The surface covered by the binder was a mostly helical face of a four-helix bundle copper-binding protein from Rikenellaceae, together with a short adjoining loop. The binder was a helical miniprotein of 93 residues.

Target sequence: MIMEDNILSLLNSIYECQSACKYCFNACLEEERIDMMRRCIKRTVECAEICEHTASSLAYTGDFTHEVLSICIKACEECAAECRKHNHLHCMECAKSCSECAEACHDYMDEYRKIA

Starting binder sequence: GESPEEGAARRKLEKFNEDAEMYEDALKDPSLKEIADFNKGRLPELKAAVEEGLKVLEERAKAGDKDALAAYEELKAQYEEQLQAIEEAEEKA

A model of the two together, with the target as the first chain:
């Protein structure tokens, strides 16, 4: 069984985003002003969990993958937007990875619409 | 409605504008040098993404797509404006 290059590329972006979100979550817990990081903590945790599910759905060729990708896009975009509000490198790196993941999901879904 | 190509180009420009503005703002505050350096380092990749999106729209415009032509002109103007803003911010820093 051979996985398509576009699916593999998307999966890599999702895993990088998941890893960045988990790292950012932990880094936020170590900030002196953790109360200022509450929303970022929540967004990174939720985004990481959604990324994990999305990766499973893609690899499993799930019947609801298109809907899951739409949710993943929203979660990544909202996480990136929240992380960009904070002048911390771990937040900037998380925002970067989330934005890249959202764009990869958009590109995959755009190609799907052309075929359908 | 917006085509996938128009949507993709607009999203790429929005991401470029966001990081460029953060870079420009960070240049005003020496204590944010690390943030400025991070955002500066992202600019080449973001510029390339915008330019690729514009190229796709330009090709469709040449093929007679009037909506692509309008989007191309709008987004290109915004892109060039942001490039100028970056240059001005760097000259002031």

On the target, the loop residues Asn87 and His88 led into a nonpolar patch formed by Leu89 and Met92, with Arg84 nearby. Further along the helix lay Glu93, Lys96 and Ser99, followed by a largely acidic stretch of Glu100, Glu103, His106, Asp107 and Asp110. The binder faced this surface with its first two helices.

Each design made one or more swaps in the baseline, the best binder found up to that point, and was compared with it. All structures and binding effects here were computed rather than measured, and they may be mistaken.

## Design 1: K12R

Lys12, on the binder's first helix, only grazed the target's Glu103. Predicted binding after K12R was essentially unchanged.

The arginine kept the positive charge and made the same marginal contact with Glu103. The position probably sat too far toward the edge of the interface for the choice between these two basic side chains to matter. The starting binder remained the baseline.

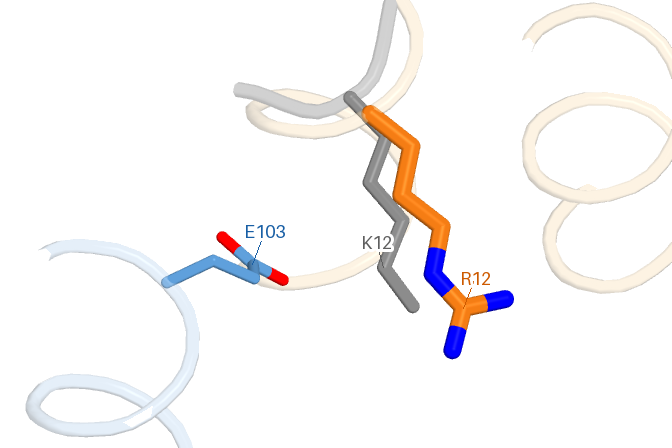
K12R beside the target's Glu103, with the old side chain in gray, the new one in orange and target residues in blue. These views use one predicted model apiece and draw its polar contacts as dashes; a bond that most other predictions lack is treated as absent in the text.

## Design 2: K15R

Lys15, one turn further along the same helix, rested against the target's Ser99. With K15R in place, the target was predicted to be engaged better than by the baseline.

Arg15 kept the contact with Ser99 and also reached the target's Glu100. Arginine is slightly longer than lysine and ends in a broad, flat charged group, which likely let it cover more of this polar, acidic surface. K15R was carried forward.

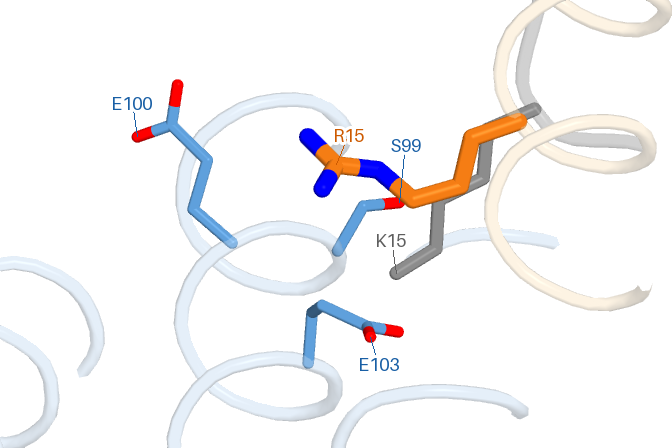
K15R with the target's Ser99, Glu100 and Glu103.

## Design 3: R11L and E18V

Both swaps replaced charged residues on the first helix with nonpolar ones. The binder's Arg11 had formed salt bridges with the target's Glu103 and Asp110 and leaned on His106, while its Glu18 had lain against the target's Arg84 in a salt bridge. The variant was expected to associate far less readily than the baseline.

No reliable bound structure emerged. Neither leucine nor valine can pair with a charge, so the loss of salt bridges at two separate places along the helix was a plausible cause, though the share of each swap was unknown. Both were dropped.

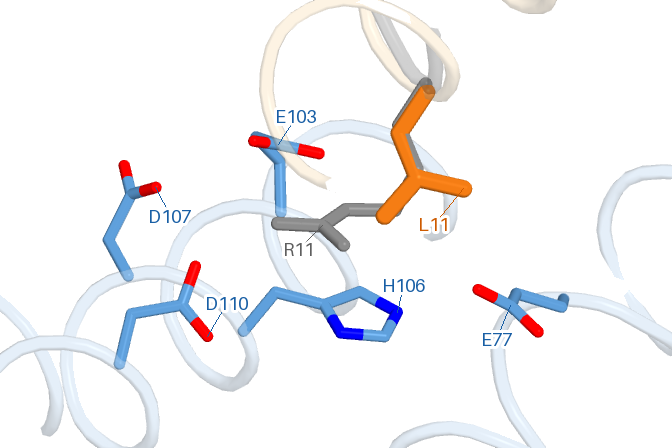
R11L, with the variant laid onto the earlier design's pose, near the target's Glu77, Glu103, His106, Asp107 and Asp110.

## Design 4: F38L

Phe38, on the binder's second helix, lay across the target's Leu89, Met92, Glu93 and Lys96. Modelled binding fell sharply after F38L.

The variant could not be placed on the target with confidence. Leucine is hydrophobic too, but it is smaller and lacks a flat ring. It probably could not span both the nonpolar patch and the carbon stems of the two charged residues beside it. Phe38 stayed.

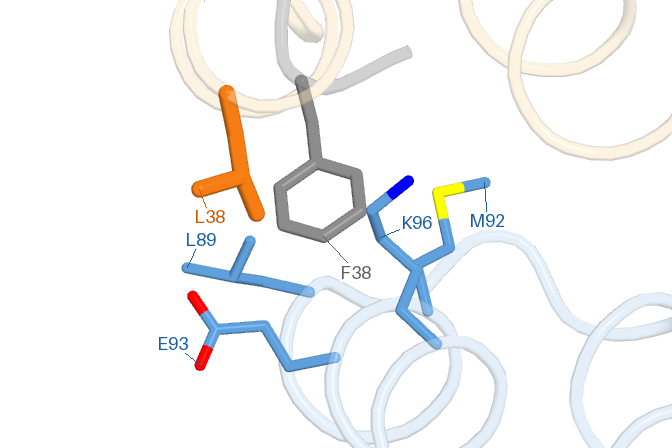
F38L among the target's Leu89, Met92, Glu93 and Lys96.

## Design 5: A8K

Ala8, near the start of the binder's first helix, had no lasting contact with the target. With A8K in place, the target was predicted to be held about as well as by the baseline.

Lys8 formed a salt bridge with the target's Asp107, while the binder's Pro4 lost its contact with Asp110. The gain and loss may have cancelled, and an exposed salt bridge often adds little because water already satisfies both partners. The baseline was left as it was.

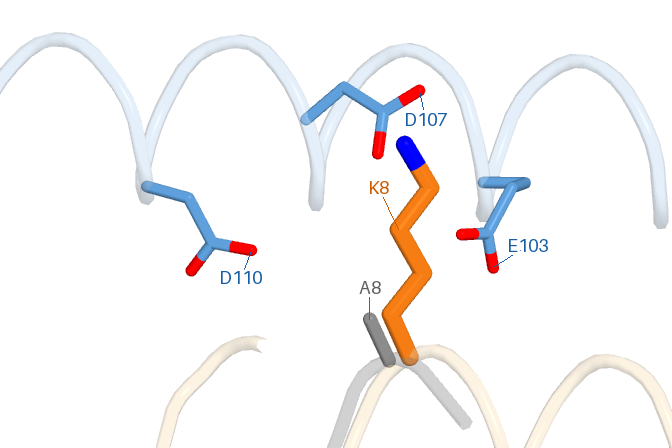
A8K with the target's Glu103, Asp107 and Asp110.

## Design 6: I35L and F38Y

These swaps altered neighbors on the binder's second helix. Ile35 had nestled against the target's Asn87, His88, Leu89 and Met92, and Phe38 had covered Leu89, Met92, Glu93 and Lys96. The computed association was much poorer than the baseline's.

The complex had no dependable arrangement. Leucine moves the branch point of isoleucine, and tyrosine adds a hydroxyl that needs room and a hydrogen-bonding partner. Either could have disturbed a close fit, and the design did not separate them. Neither was kept.

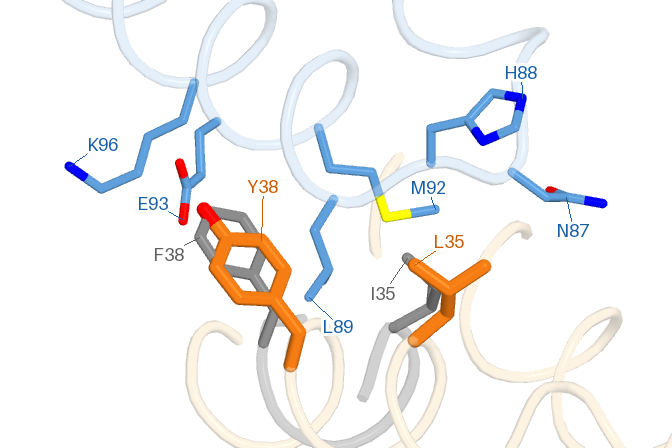
I35L and F38Y with the target's Asn87, His88, Leu89, Met92, Glu93 and Lys96.

## Design 7: K12I, E18D and R42K

The binder's Lys12 had brushed the target's Glu103, and its Glu18 had paired with Arg84. Arg42, on the second helix, had formed a salt bridge with the target's Glu100 while lying against the like-charged Lys96. Predicted binding after these three swaps was greatly reduced.

No trustworthy pose was found. E18D and R42K preserved charge but shortened the side chains, perhaps leaving them unable to reach their partners, and K12I removed a positive charge near the acidic stretch. No single swap could be blamed, and all were discarded.

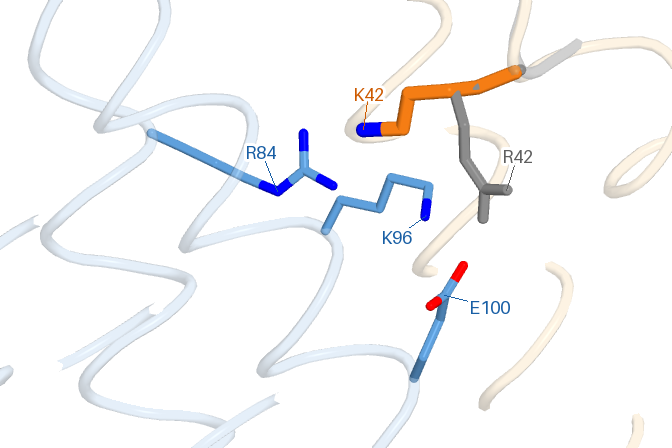
R42K, with the variant laid onto the earlier design's pose, near the target's Arg84, Lys96 and Glu100.

## Design 8: P4E, R11H and M22R

Along the binder's first helix, Pro4 had touched the target's Asp110, Arg11 had engaged Glu103, His106 and Asp110, and Met22 had rested on Met92. With these swaps in place, the modelled binder engaged the target far worse than the baseline did.

Its position on the target was uncertain, and each swap offered a possible reason. Glu4 put a negative charge near an aspartate, His11 was shorter than arginine and mostly neutral, and Arg22 brought a charge to the nonpolar patch. The baseline did not change.

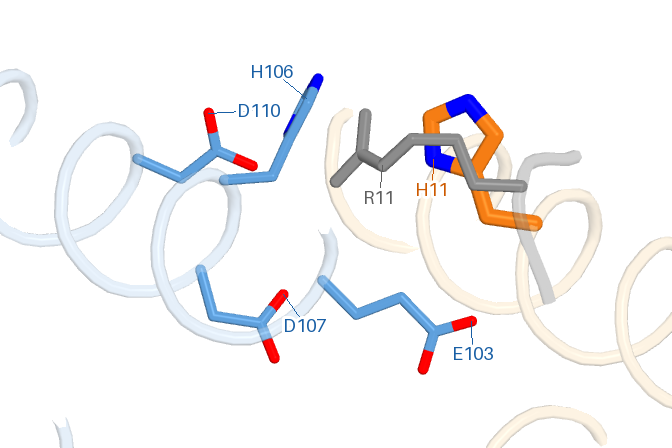
R11H with the target's Glu103, His106, Asp107 and Asp110.

## Design 9: F38M

This swap put a flexible chain in place of the binder's Phe38, whose ring spanned the target's Leu89, Met92, Glu93 and Lys96. The variant was predicted to associate much less readily than the baseline.

As with leucine, no convincing complex was obtained. Two different nonpolar replacements had now each lost the pose on their own, suggesting that the site needed the breadth and rigidity of the ring as well as its hydrophobicity. Phe38 was retained.

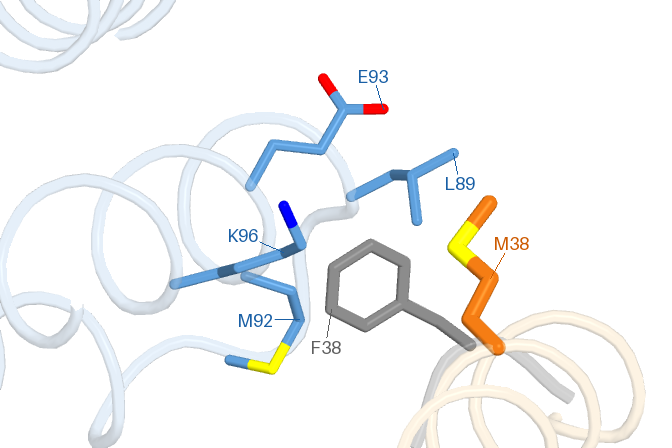
F38M, with the variant laid onto the earlier design's pose, among the target's Leu89, Met92, Glu93 and Lys96.

## Design 10: I35M

The binder's Ile35 sat where the target's loop met its helix, touching Asn87, His88, Leu89 and Met92. Computed binding after I35M was reduced.

Met35 still reached Asn87 and Met92 but no longer His88 or Leu89. The binder's Met22 also shifted from the target's Met92 to Arg84, and Glu18 lost its close packing against Arg84. The compact, branched shape of isoleucine seemed to fill this corner better than a linear chain, and perhaps helped keep the first helix in position. The swap was not adopted.

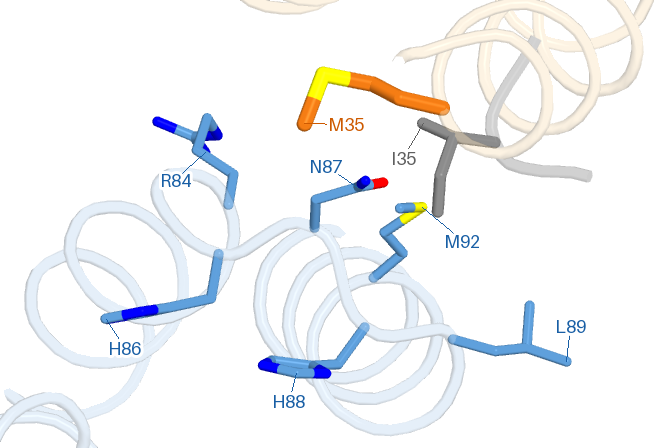
I35M with the target's Arg84, His86, Asn87, His88, Leu89 and Met92.

## Design 11: A8K and M22V

The binder's Ala8 had made no steady contact, and its Met22 had leaned on the target's Met92. With both swaps in place, the target was expected to be bound better than by the baseline.

Lys8 again paired with the target's Asp107, and Val22 touched Arg84 as well as Met92. Because A8K alone had made little difference to this same baseline, the gain probably came from M22V or from the combination. A short, rigid valine may have fitted between the two target residues more neatly than methionine. Both swaps entered the baseline.

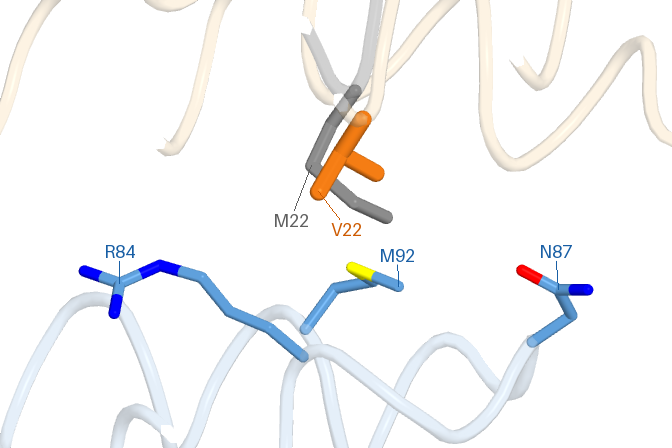
M22V with the target's Arg84, Asn87 and Met92.

## Design 12: K92A

The binder's Lys92, at the end of its third helix, had no persistent contact with the target. The K92A variant was predicted to associate about as readily as the baseline.

Alanine made no contact either, which fitted a position with little role in recognition. The swap was not carried forward.

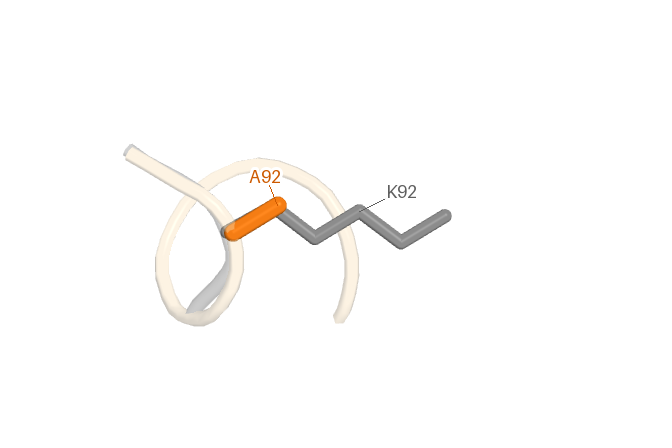
K92A on the binder, with no target residue close enough to be drawn.

## Design 13: V22W

The binder's Val22 sat against the target's Arg84 and Met92. Modelled binding dropped steeply after V22W.

Trp22 kept both contacts, reached the target's Ala95 and formed a hydrogen bond with Asn87. However, the binder's Ile35 lost touch with His88 and Leu89, as had happened when that position became methionine. The bulky ring likely wedged the second helix away from the loop, costing more than its added contacts were worth. Val22 stayed.

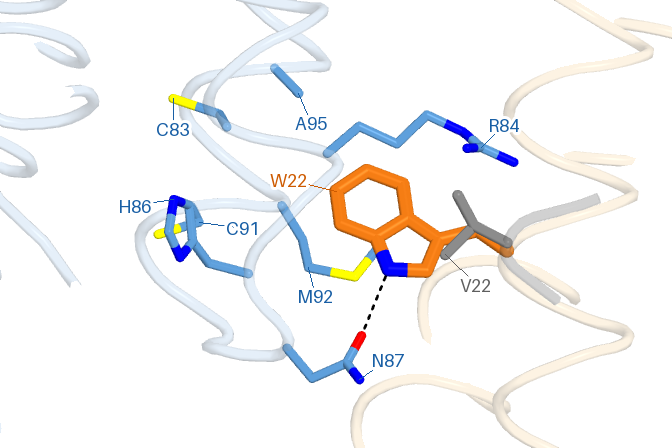
V22W with the target's Cys83, Arg84, His86, Asn87, Cys91, Met92 and Ala95.

## Design 14: R60K

Arg60 lay far along the binder's second helix, out of regular contact with the target. With R60K in place, predicted engagement was about the same as for the baseline.

Lys60 also stayed clear of the target and preserved the charge, so there was little reason to expect an effect. The baseline stood.

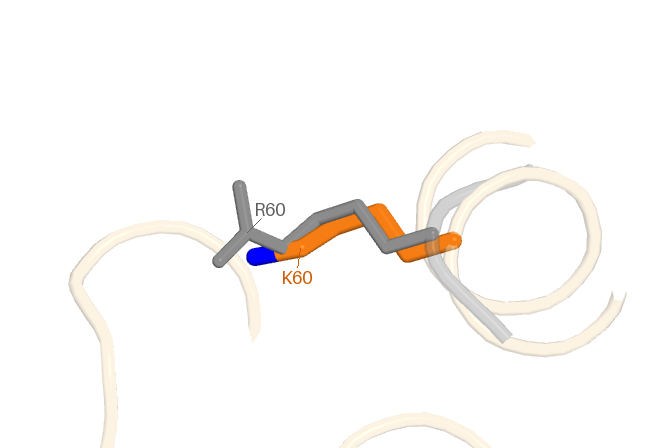
R60K on the binder, with no target residue near enough to be shown.

## Design 15: N39Q

Asn39, next to Phe38 on the binder's second helix, made only glancing contact with the target's Met92. The N39Q variant was computed to associate more readily than the baseline.

Gln39 touched Met92 just as lightly, and the only new interaction brought the binder's Arg15 near the like-charged Arg84 of the target. These contacts did not explain the gain. Glutamine generally suits a helix better than asparagine, so it may have steadied the segment carrying Ile35 and Phe38. N39Q joined the baseline.

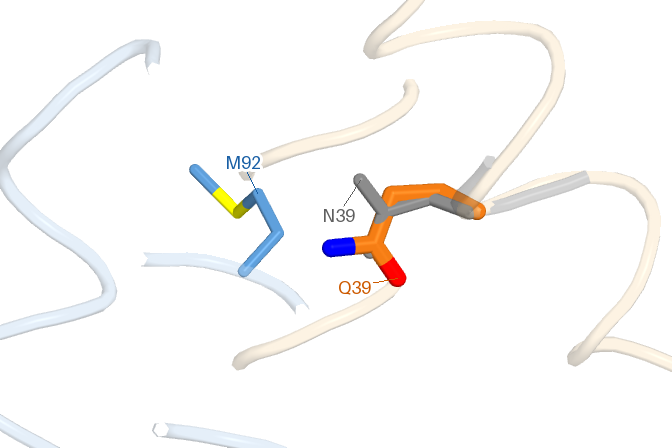
N39Q beside the target's Met92.

## Design 16: K8F, D19K and L32K

The binder's Lys8 and Asp19 had formed salt bridges with the target's Asp107 and Arg84, respectively. Leu32, in the loop between the binder's first two helices, had rested on the target's Asn87. Predicted binding after these swaps was far weaker.

No well-defined complex resulted. D19K turned an attraction to Arg84 into a likely repulsion, K8F removed a charge pair, and L32K put a charge on a packing residue. Their separate effects were unknown, and none was kept.

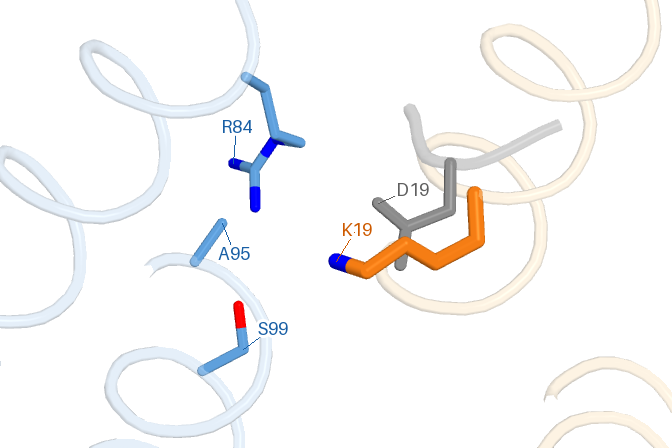
D19K with the target's Arg84, Ala95 and Ser99.

## Design 17: R60K, L75H and Q82R

The binder's Arg60, on the second helix, and its Leu75 and Gln82, on the third, all lacked stable contacts with the target. With the three swaps in place, the target was predicted to be engaged better than by the baseline.

None of the new residues made such contacts either, but the binder's Arg15 gained a salt bridge with the target's Glu103. The effect was presumably indirect, through the binder's own packing or overall charge. R60K alone had been neutral on an earlier baseline, which pointed to the other two swaps or the combination without singling one out. All three were kept.

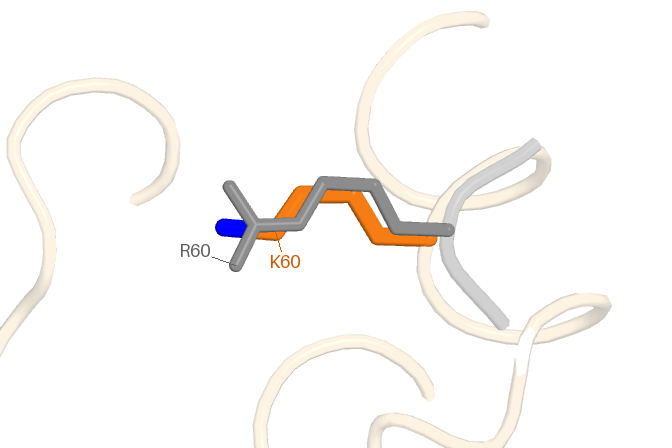
R60K on the binder, with no target residue within drawing distance.

## The resulting binder

Design 17 was the best overall and was predicted to bind far better than the starting binder, with a confidently modelled interface. It carried A8K, K15R, M22V, N39Q, R60K, L75H and Q82R.

Final binder sequence: GESPEEGKARRKLERFNEDAEVYEDALKDPSLKEIADFQKGRLPELKAAVEEGLKVLEEKAKAGDKDALAAYEEHKAQYEERLQAIEEAEEKA

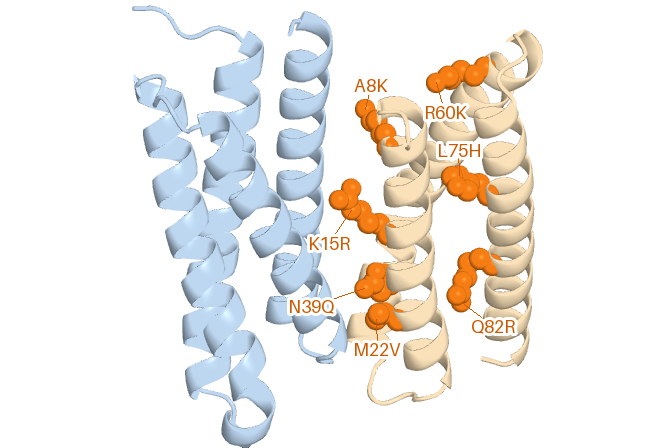
The whole final complex, with the target in pale blue, the binder in pale orange and the side chains that differ from the start as orange spheres.

## What the target wanted

The predictions favored a closely fitted nonpolar center over the target's Leu89 and Met92. The binder needed the aromatic ring of phenylalanine at position 38 and did best with branched isoleucine at 35, against the target's loop. Position 22 suited a modest nonpolar side chain, with valine in the best design.

Around that center, the predictions favored complementary charges. The binder's Glu18 and Asp19 paired with the target's Arg84, while Lys8, Arg11 and Arg15 met the acidic stretch at Asp107 and Glu103. Of these positions, only 8 and 15 were tested singly: arginine helped at 15, and lysine alone was neutral at 8. Away from the main contacts, glutamine at 39 and the combined swaps at 60, 75 and 82 also helped, probably indirectly.

The clearest things to avoid were nonaromatic replacements at 38, methionine at 35 and a bulky ring at 22. Designs that removed, shortened or reversed the salt-bridging side chains also fared badly in the predictions, though always with several swaps made together.